# Fitting a minibinder to a mixed charged and hydrophobic site on a NIPSNAP protein

The chemical problem at this site was how to cover hydrophobic side chains without stranding the charges among them. The target, a NIPSNAP domain-containing protein from Actinomycetota, presented tyrosines, valines and leucines alongside arginines and glutamates, spread across strands, helices and loops. Burying nonpolar surface generally pays, but taking water from a charged group is costly unless a partner replaces it.

Target sequence: MLLEIRRYTIVTGKRDEFIAWFESDVLPVMEAAGMRIVGQFVSDDDPDAFFYLRSFADTDERGRQYAAVYGSDLWKTTLAPYALALETDARVEVVTPTAGSALR

Starting minibinder, 78 residues: SEEFEEALRELEELEKSADPDTRQSARRLRRRIRRARSLEEVRRVLSRVARDPKANPFVAQVARKLLQNPEYLSSLIL

This is the structural model for those sequences.
């Protein structure tokens, strides 16, 4: 299993708008491609910070699902421009579970 | 070669990706290639990305395409 820990800084005042759009427009596209979205979270200390986590069984699955989402016309023409307009920073870490992790 | 030049154009597009993992990984690869001072260093940079199971899938694929055309790698060194 590979897990992506994604932290986004959203344009001030736009976090709720971004979340609504993500859950309405982005999340269904990712899940239709077979992506496993573990969850979405907000920071209590940073009003502009939004997190989401997604997992992949292996490198090959990650590659296929990346192609299905990011190679799509919907992503390129509609989703990508909106995401870029609202994101001011992003940090992504790709991690693997430890032997004792409940999430595998 | 046409495949080599297409891979370089693909890298340029990935540097502009709306996906931050893709964008940042592509920009990092570009910077490491630009810093390389020898063909061996270019091959090492590309191989590291191509073999890393945690690497961004699109960037790893570009690295593999460039390595499959080794006769053109010298064009990456200025």
């Amino acid at each position: 299993m590979l897990l992506e820990i994604r932290r986004y800084t959203i344009v001030t005042g736009k976090r709720d708008e971004f979340i609504a759009w993500f859950e309405s427009d982005v999340l269904p596209v990712m899940e239709a491609a077979g992506m496993r979205i573990v969850g979405q979270f907000v920071s209590d200390d940073d009003p502009d910070a939004f997190f989401y986590l997604r997992s992949f069984a292996d490198t090959d699955e990650r590659g296929r699902q990346y192609a299905a989402v990011y190679g799509s016309d919907l992503w390129k023409t509609t989703l990508a421009p909106y995401a870029l307009a609202l994101e001011t920073d992003a940090r992504v870490e790709v991690v693997t579970p430890t032997a004792g992790s409940a999430l595998r | 070669s046409e495949e080599f030049e297409e891979a370089l154009r693909e890298l340029e597009e990935l540097e502009k990706s709306a996906d931050p993992d893709t964008r940042q990984s592509a920009r990092r690869l570009r910077r490491r290639i630009r810093r390389a001072r020898s063909l061996e260093e270019v091959r090492r940079v590309l191989s590291r990305v191509a073999r890393d199971p945690k690497a961004n899938p699109f960037v790893a694929q570009v690295a593999r395409k460039l390595l499959q055309n080794p006769e053109y790698l010298s064009s990456l060194i200025l």

All structures and binding outcomes here came from computational prediction, and none was measured. A script chose each mutation and applied it to the baseline, meaning the best design up to that point.

## 1. P53F

The binder's Pro53 sat in a loop, its backbone hydrogen-bonded to target Thr59. The prediction flagged P53F as a possible affinity gain, and it entered the baseline. Phe53 kept the backbone bond and also lay against target Leu2 and Thr96, so the larger ring probably helped by covering surface that proline could not reach.

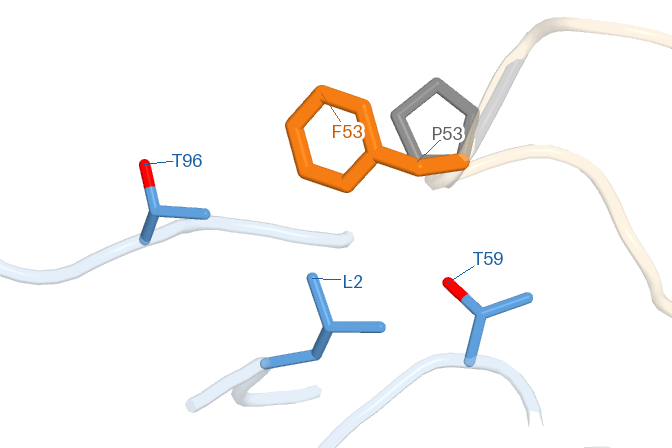
P53F, with the old side chain in gray, the new one in orange, and target Leu2, Thr59 and Thr96 in blue. Only one of the repeated predictions is pictured each time, with dashes for its possible hydrogen bonds; the text goes by what most predictions agree on, which may be fewer bonds.

## 2. A18V

In another binder loop, Ala18 nestled against target Trp75, Ala80 and Leu84. Think of A18V as a large downgrade to predicted binding; it was discarded. The variant had no reliable placement on the target. Valine suits hydrophobic neighbors chemically, but its branched side chain may have needed more room than they allowed.

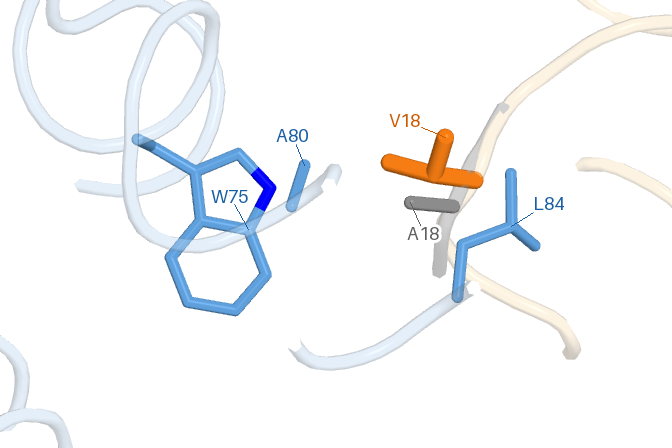
A18V beside target Trp75, Ala80 and Leu84.

## 3. A55E

Binder loop residue Ala55 hydrogen-bonded to target Arg62 through its backbone. A55E appeared highly detrimental to modelled binding, so alanine stayed. No trustworthy complex emerged to show why. A nearby arginine does not guarantee a salt bridge, and the longer, charged side chain may instead have disturbed the loop.

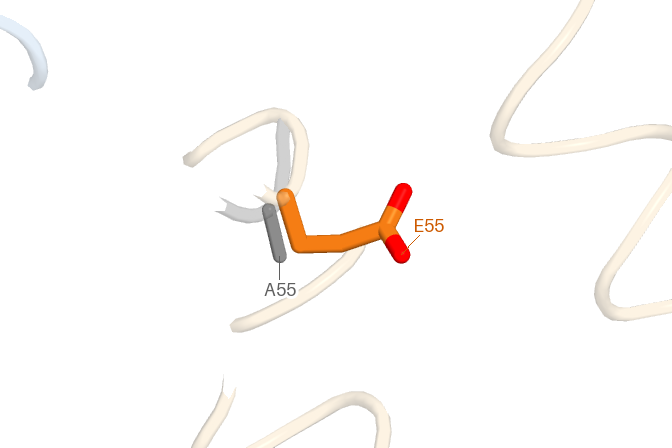
A55E, with no target residue near enough to be drawn.

## 4. R23F

Arg23, in the binder's second helix, formed a salt bridge with target Glu87. The R23F variant was one to drop, predicted to bind far worse. Its position on the target became uncertain. Phenylalanine could not pair with glutamate, though putting a hydrophobic ring at a polar position may have mattered as well.

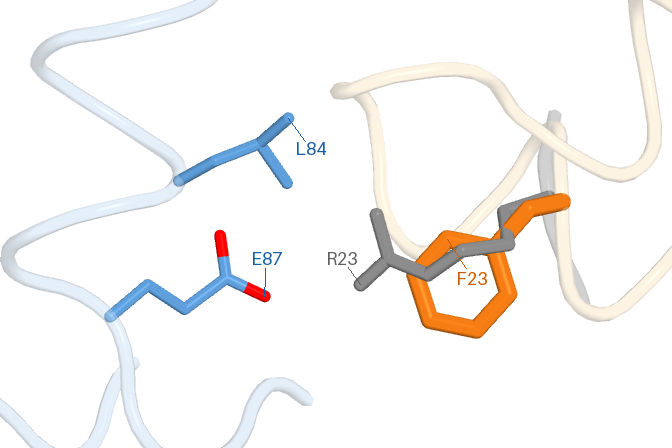
R23F overlaid on the earlier design's pose, with target Leu84 and Glu87.

## 5. K54S

The binder's loop residue Lys54 rested on target Val94, and its backbone hydrogen-bonded to target Arg62. With K54S, the binder was predicted to hold the target much less firmly, and lysine was retained. There was no dependable bound structure to inspect. Serine lacked both lysine's long hydrocarbon stem and its positive charge, and either loss could have contributed.

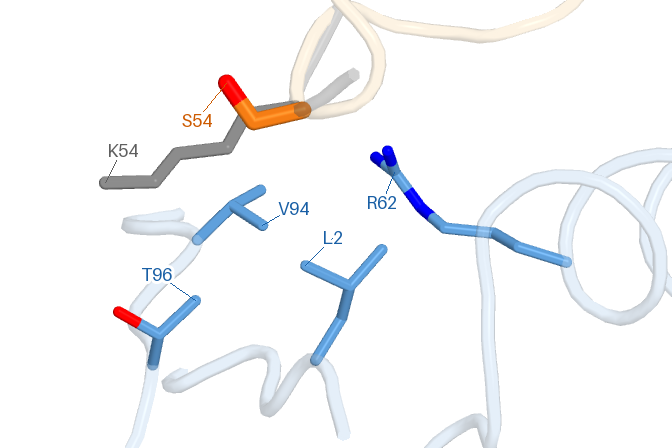
K54S superimposed on the earlier design's pose, with target Leu2, Arg62, Val94 and Thr96.

## 6. Y72H

Tyr72, in the binder's fifth helix, had no consistent contact with the target. Y72H was flagged for a possible gain in computed affinity and joined P53F in the baseline. His72 made no lasting contact either, so the interface did not explain the improvement.

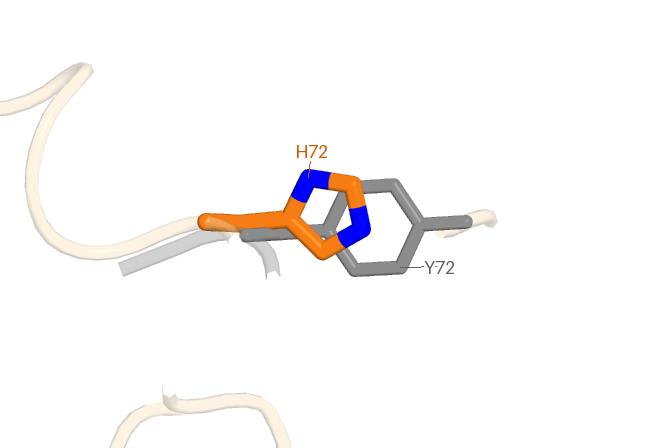
Y72H, with no target residue within drawing range.

## 7. A18D

This mutation replaced the binder's Ala18, whose methyl group lay among target Trp75, Ala80 and Leu84. A18D amounted to a major downgrade in predicted binding and was not kept. Asp18 hydrogen-bonded to Trp75 and still touched Ala80 and Leu84, while binder Arg23 lost its salt bridge to target Glu87. The new bond probably could not repay the cost of placing a charge in nonpolar surroundings. Together with valine, this suggested a spot with little room beyond alanine.

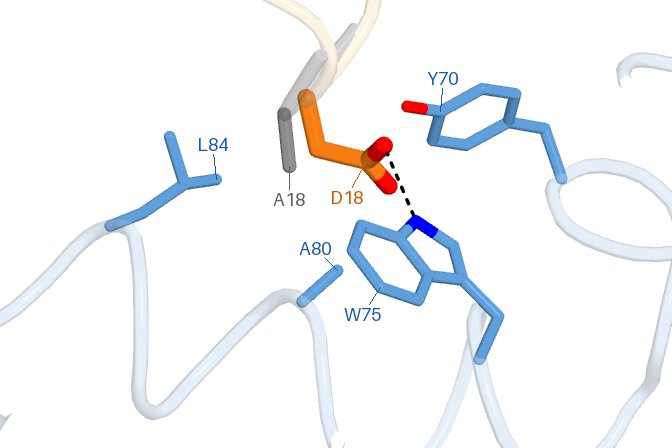
A18D among target Tyr70, Trp75, Ala80 and Leu84.

## 8. L78A

Leu78, at the binder's C-terminus, did not engage the target in any sustained way. L78A appeared beneficial to predicted binding and was carried forward with P53F/Y72H. Ala78 likewise had no steady partner, leaving the gain unexplained. The salt bridge from binder Arg23 to target Glu87 disappeared here too, which suggested that its loss alone had not caused the earlier setbacks.

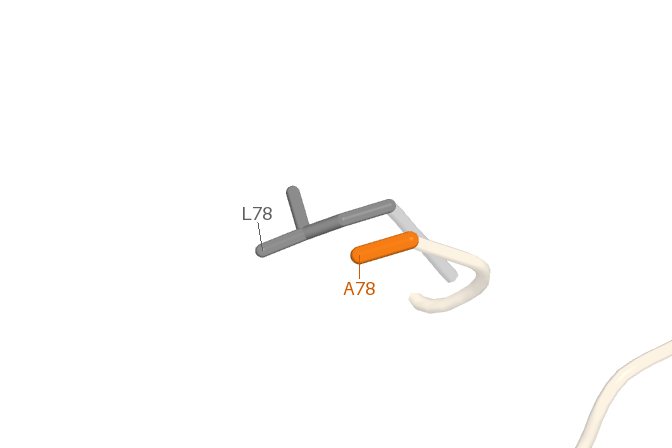
L78A, with no target residue close enough to show.

## 9. D21N

Asp21, in the binder's second helix, paired with target Arg62 and touched target Val92, but also sat near the like charge of target Glu4. The D21N variant was dropped, with far weaker binding expected. Asn21 still touched Val92 but offered Arg62 only a hydrogen bond. Binder Phe53 left target Leu2 and Thr96 and switched its backbone bond from target Thr59 to Arg62, while binder Lys54 picked up Leu2. The salt bridge was apparently worth more than relief from Glu4.

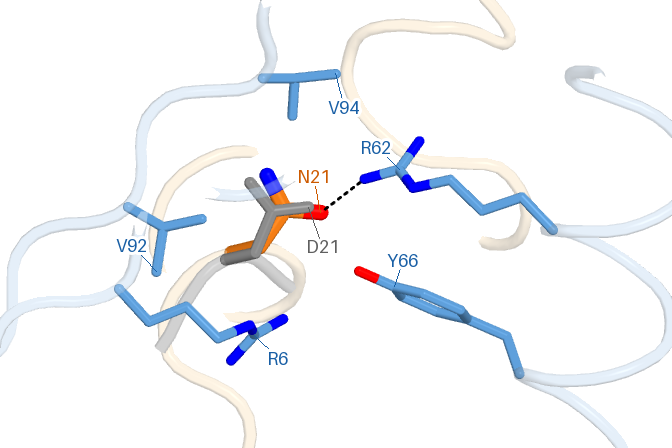
D21N with target Arg6, Arg62, Tyr66, Val92 and Val94.

## 10. P20V

Pro20, at the start of the binder's second helix, fitted against target Tyr8, Ala90 and Val92. With P20V, the binder's modelled grip was much weaker, so proline remained. Val20 kept Tyr8 and Ala90 but traded Val92 for target Glu87 and Asp89. Acidic neighbors were probably a poorer match for a nonpolar side chain, and proline's rigidity may also have helped to set up the helix.

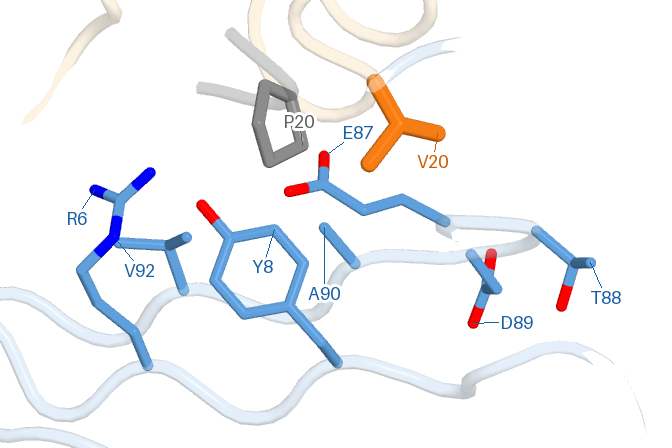
P20V near target Tyr8, Glu87, Asp89, Ala90 and Val92.

## 11. F53Y

The baseline's Phe53 covered target Leu2 and Thr96, with its backbone bonded to target Thr59. The flag on F53Y was a possible no-op for predicted affinity, and phenylalanine stayed. Tyr53 reproduced the same contacts, which suggested that the ring did the work and the hydroxyl added little.

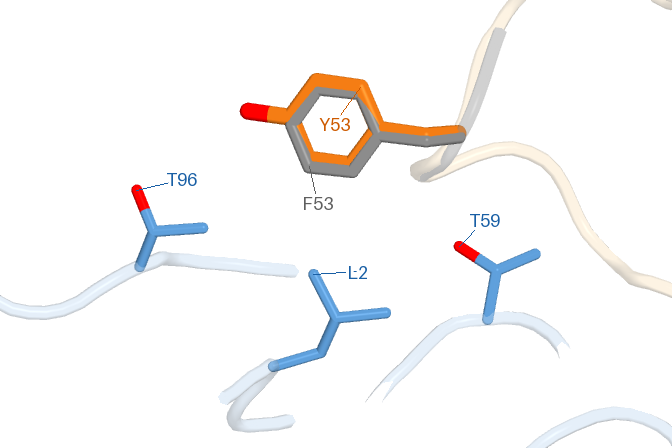
F53Y beside target Leu2, Thr59 and Thr96.

## 12. F58Y

Phe58, in the binder's fourth helix, leaned on Tyr66, Ala67 and Tyr70 of a target helix. Think of F58Y as a downgrade to computed binding; the baseline did not change. Tyr58 still touched Tyr66 and hydrogen-bonded to its backbone, but lost Ala67 and Tyr70. Satisfying the hydroxyl probably drew the ring out of a broader hydrophobic fit, a cost that the same substitution had avoided at binder position 53.

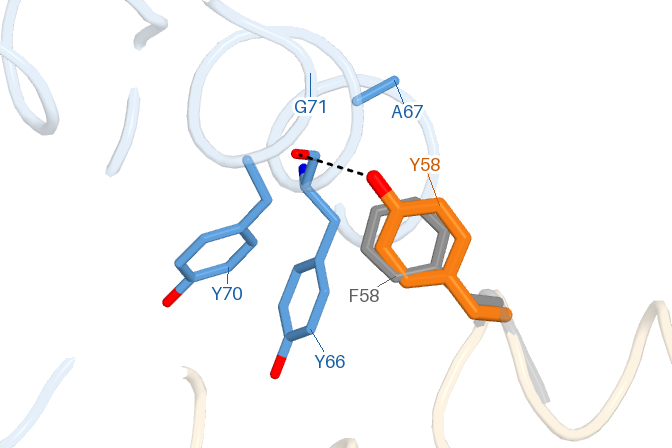
F58Y alongside target Tyr66, Ala67, Tyr70 and Gly71.

## 13. D21Y

Here tyrosine replaced binder Asp21, the salt-bridge partner of target Arg62 and a neighbor of target Val92 and Glu4. D21Y appeared detrimental to predicted binding and was set aside. Tyr21 hydrogen-bonded to Arg62 and lay against target Tyr66 and Val92. Elsewhere, binder Ala18 lost target Trp75, and the hydrogen bonds from binder Gln24 and Phe53 to target Ala90 and Thr59, respectively, broke. Binder Asp19 came near the like charge of target Glu87, and binder Pro20 met that glutamate and target Asp89. The ring's extra packing may have partly offset the missing salt bridge, but it seemed to displace its neighbors.

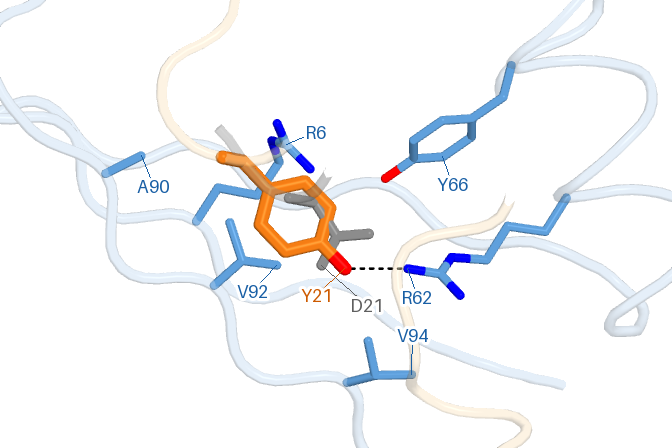
D21Y with target Arg6, Arg62, Tyr66, Ala90, Val92 and Val94.

## 14. P57S

Pro57, in the binder's fourth helix, sat against target Arg62, Gly63 and Tyr66. The P57S variant was a drop, computed to bind the target far worse. No convincing bound arrangement was found. Serine, being more polar and flexible, probably could replace neither the ring's close fit over Gly63 nor its restraint on the binder's backbone.

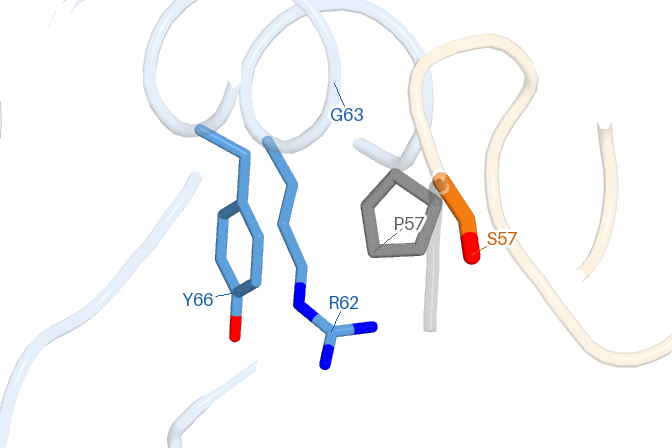
P57S placed on the earlier design's pose, with target Arg62, Gly63 and Tyr66.

## 15. D21Q

Glutamine took the place of binder Asp21, whose side chain paired with target Arg62 close to target Glu4 and Val92. With D21Q, the binder was expected to hold on far less firmly, so aspartate stayed. Gln21 hydrogen-bonded to Arg62 and touched target Val92 and Val94. Binder Arg23 regained its salt bridge to target Glu87, while binder Phe53 exchanged its hydrogen bond to target Thr59 for simple packing. Asparagine, tyrosine and glutamine had all reached Arg62 without matching aspartate, pointing to negative charge as the likely requirement.

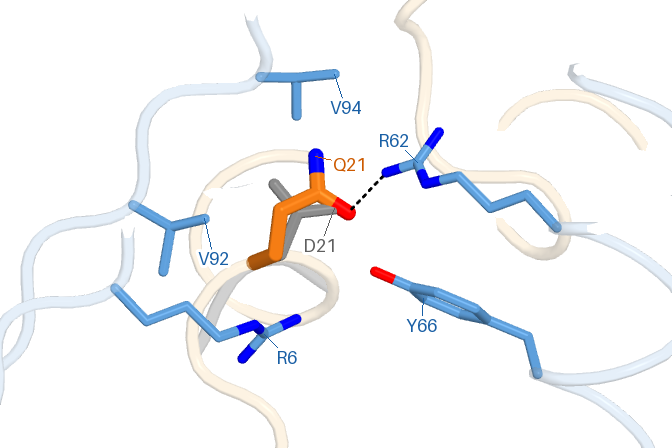
D21Q near target Arg6, Arg62, Tyr66, Val92 and Val94.

## 16. K54D

This mutation reversed the charge of binder Lys54, which touched target Val94 and bonded to target Arg62 through its backbone. K54D drew a flag for a possible large loss of predicted affinity and was rejected. Asp54 preserved those contacts, although binder Phe53 lost its backbone bond to target Thr59. So modest a change did not fully explain the result. As with serine, a shorter side chain without positive charge may have supported the loop less well.

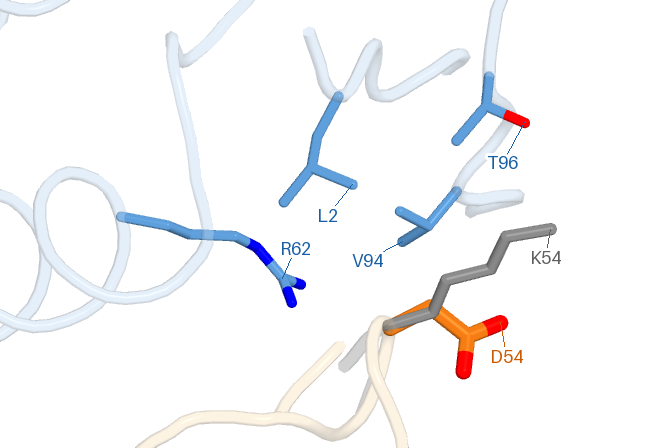
K54D with target Leu2, Arg62, Val94 and Thr96.

## 17. A55G

Glycine removed the methyl group of binder Ala55, whose backbone was bonded to target Arg62. A55G counted as a steep downgrade to modelled binding and was not adopted. The backbone bond survived, but binder Phe53 slipped off target Thr96. Glycine may have loosened the loop; taken with glutamate, it suggested that alanine offered a useful balance of small size and stiffness.

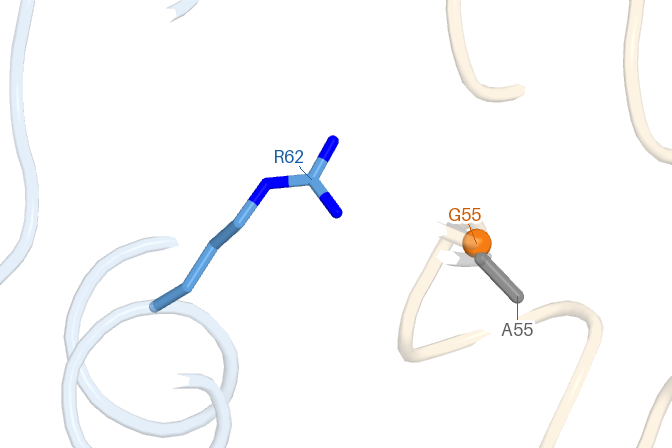
A55G beside target Arg62.

## 18. D19W

Binder loop residue Asp19 formed a salt bridge with target Arg6, and both touched and hydrogen-bonded to target Tyr70. D19W appeared severely detrimental to predicted binding, leaving the baseline unchanged. The variant could not be placed on the target with any certainty. Tryptophan removed the charge that complemented Arg6 and probably crowded the site as well.

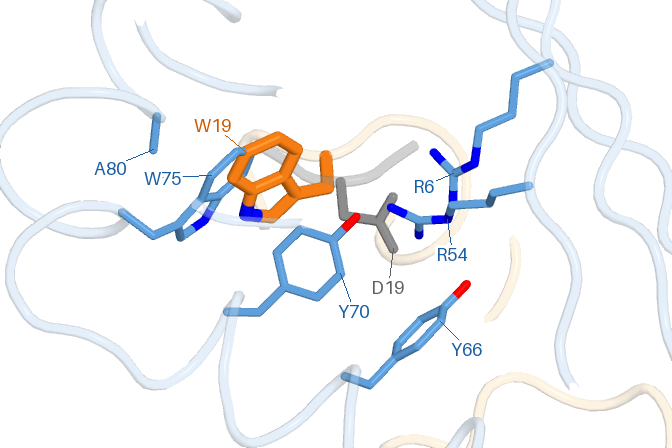
D19W overlaid on the earlier design's pose, with target Arg6, Arg54, Tyr66, Tyr70, Trp75 and Ala80.

## The resulting design and what this target wanted

The best design was P53F/Y72H/L78A. It was predicted to bind far better than the starting binder, and its interface was modelled with confidence.

Final sequence: SEEFEEALRELEELEKSADPDTRQSARRLRRRIRRARSLEEVRRVLSRVARDFKANPFVAQVARKLLQNPEHLSSLIA

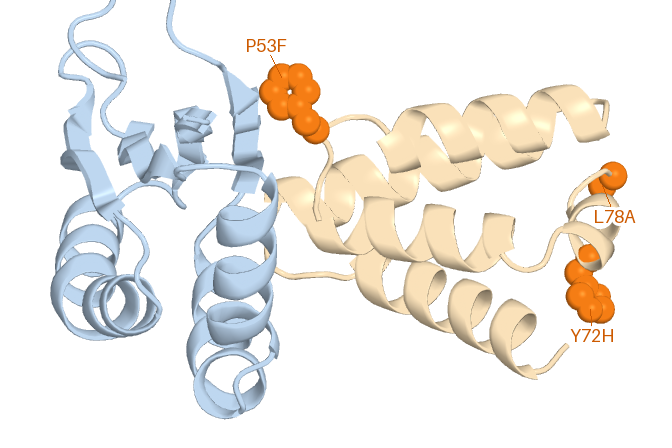
The whole final complex, with the target in pale blue, the binder in pale orange and the side chains of P53F/Y72H/L78A as orange spheres.

The predictions favored aspartates at binder positions 19 and 21 to meet target Arg6 and Arg62, even with target Glu4 nearby. Around those charges they preferred compact nonpolar binder residues: Ala18 against target Trp75, Ala80 and Leu84, Pro20 on the target's strands, and Pro57 on its helix. Binder Gln24 bonded to the backbone of target Ala90, but was never varied.

Aromatic rings were favored at binder position 53, where phenylalanine and tyrosine served about equally, and at 58, where phenylalanine did better. Binder Lys54 and Ala55 outperformed every replacement tried, even though their hydrogen bonds to target Arg62 came from the backbone. Binder His72 and Ala78 were preferred for reasons the contacts did not reveal.

The predictions argued against neutralizing either aspartate, adding bulk or charge at binder position 18, replacing the interface prolines at 20 and 57, or putting glycine at 55. They also disfavored phenylalanine in place of binder Arg23, although that arginine's salt bridge seemed dispensable. On this surface, a new hydrogen bond did not appear to make up for a lost charge pair at target Arg62 or a disrupted hydrophobic fit.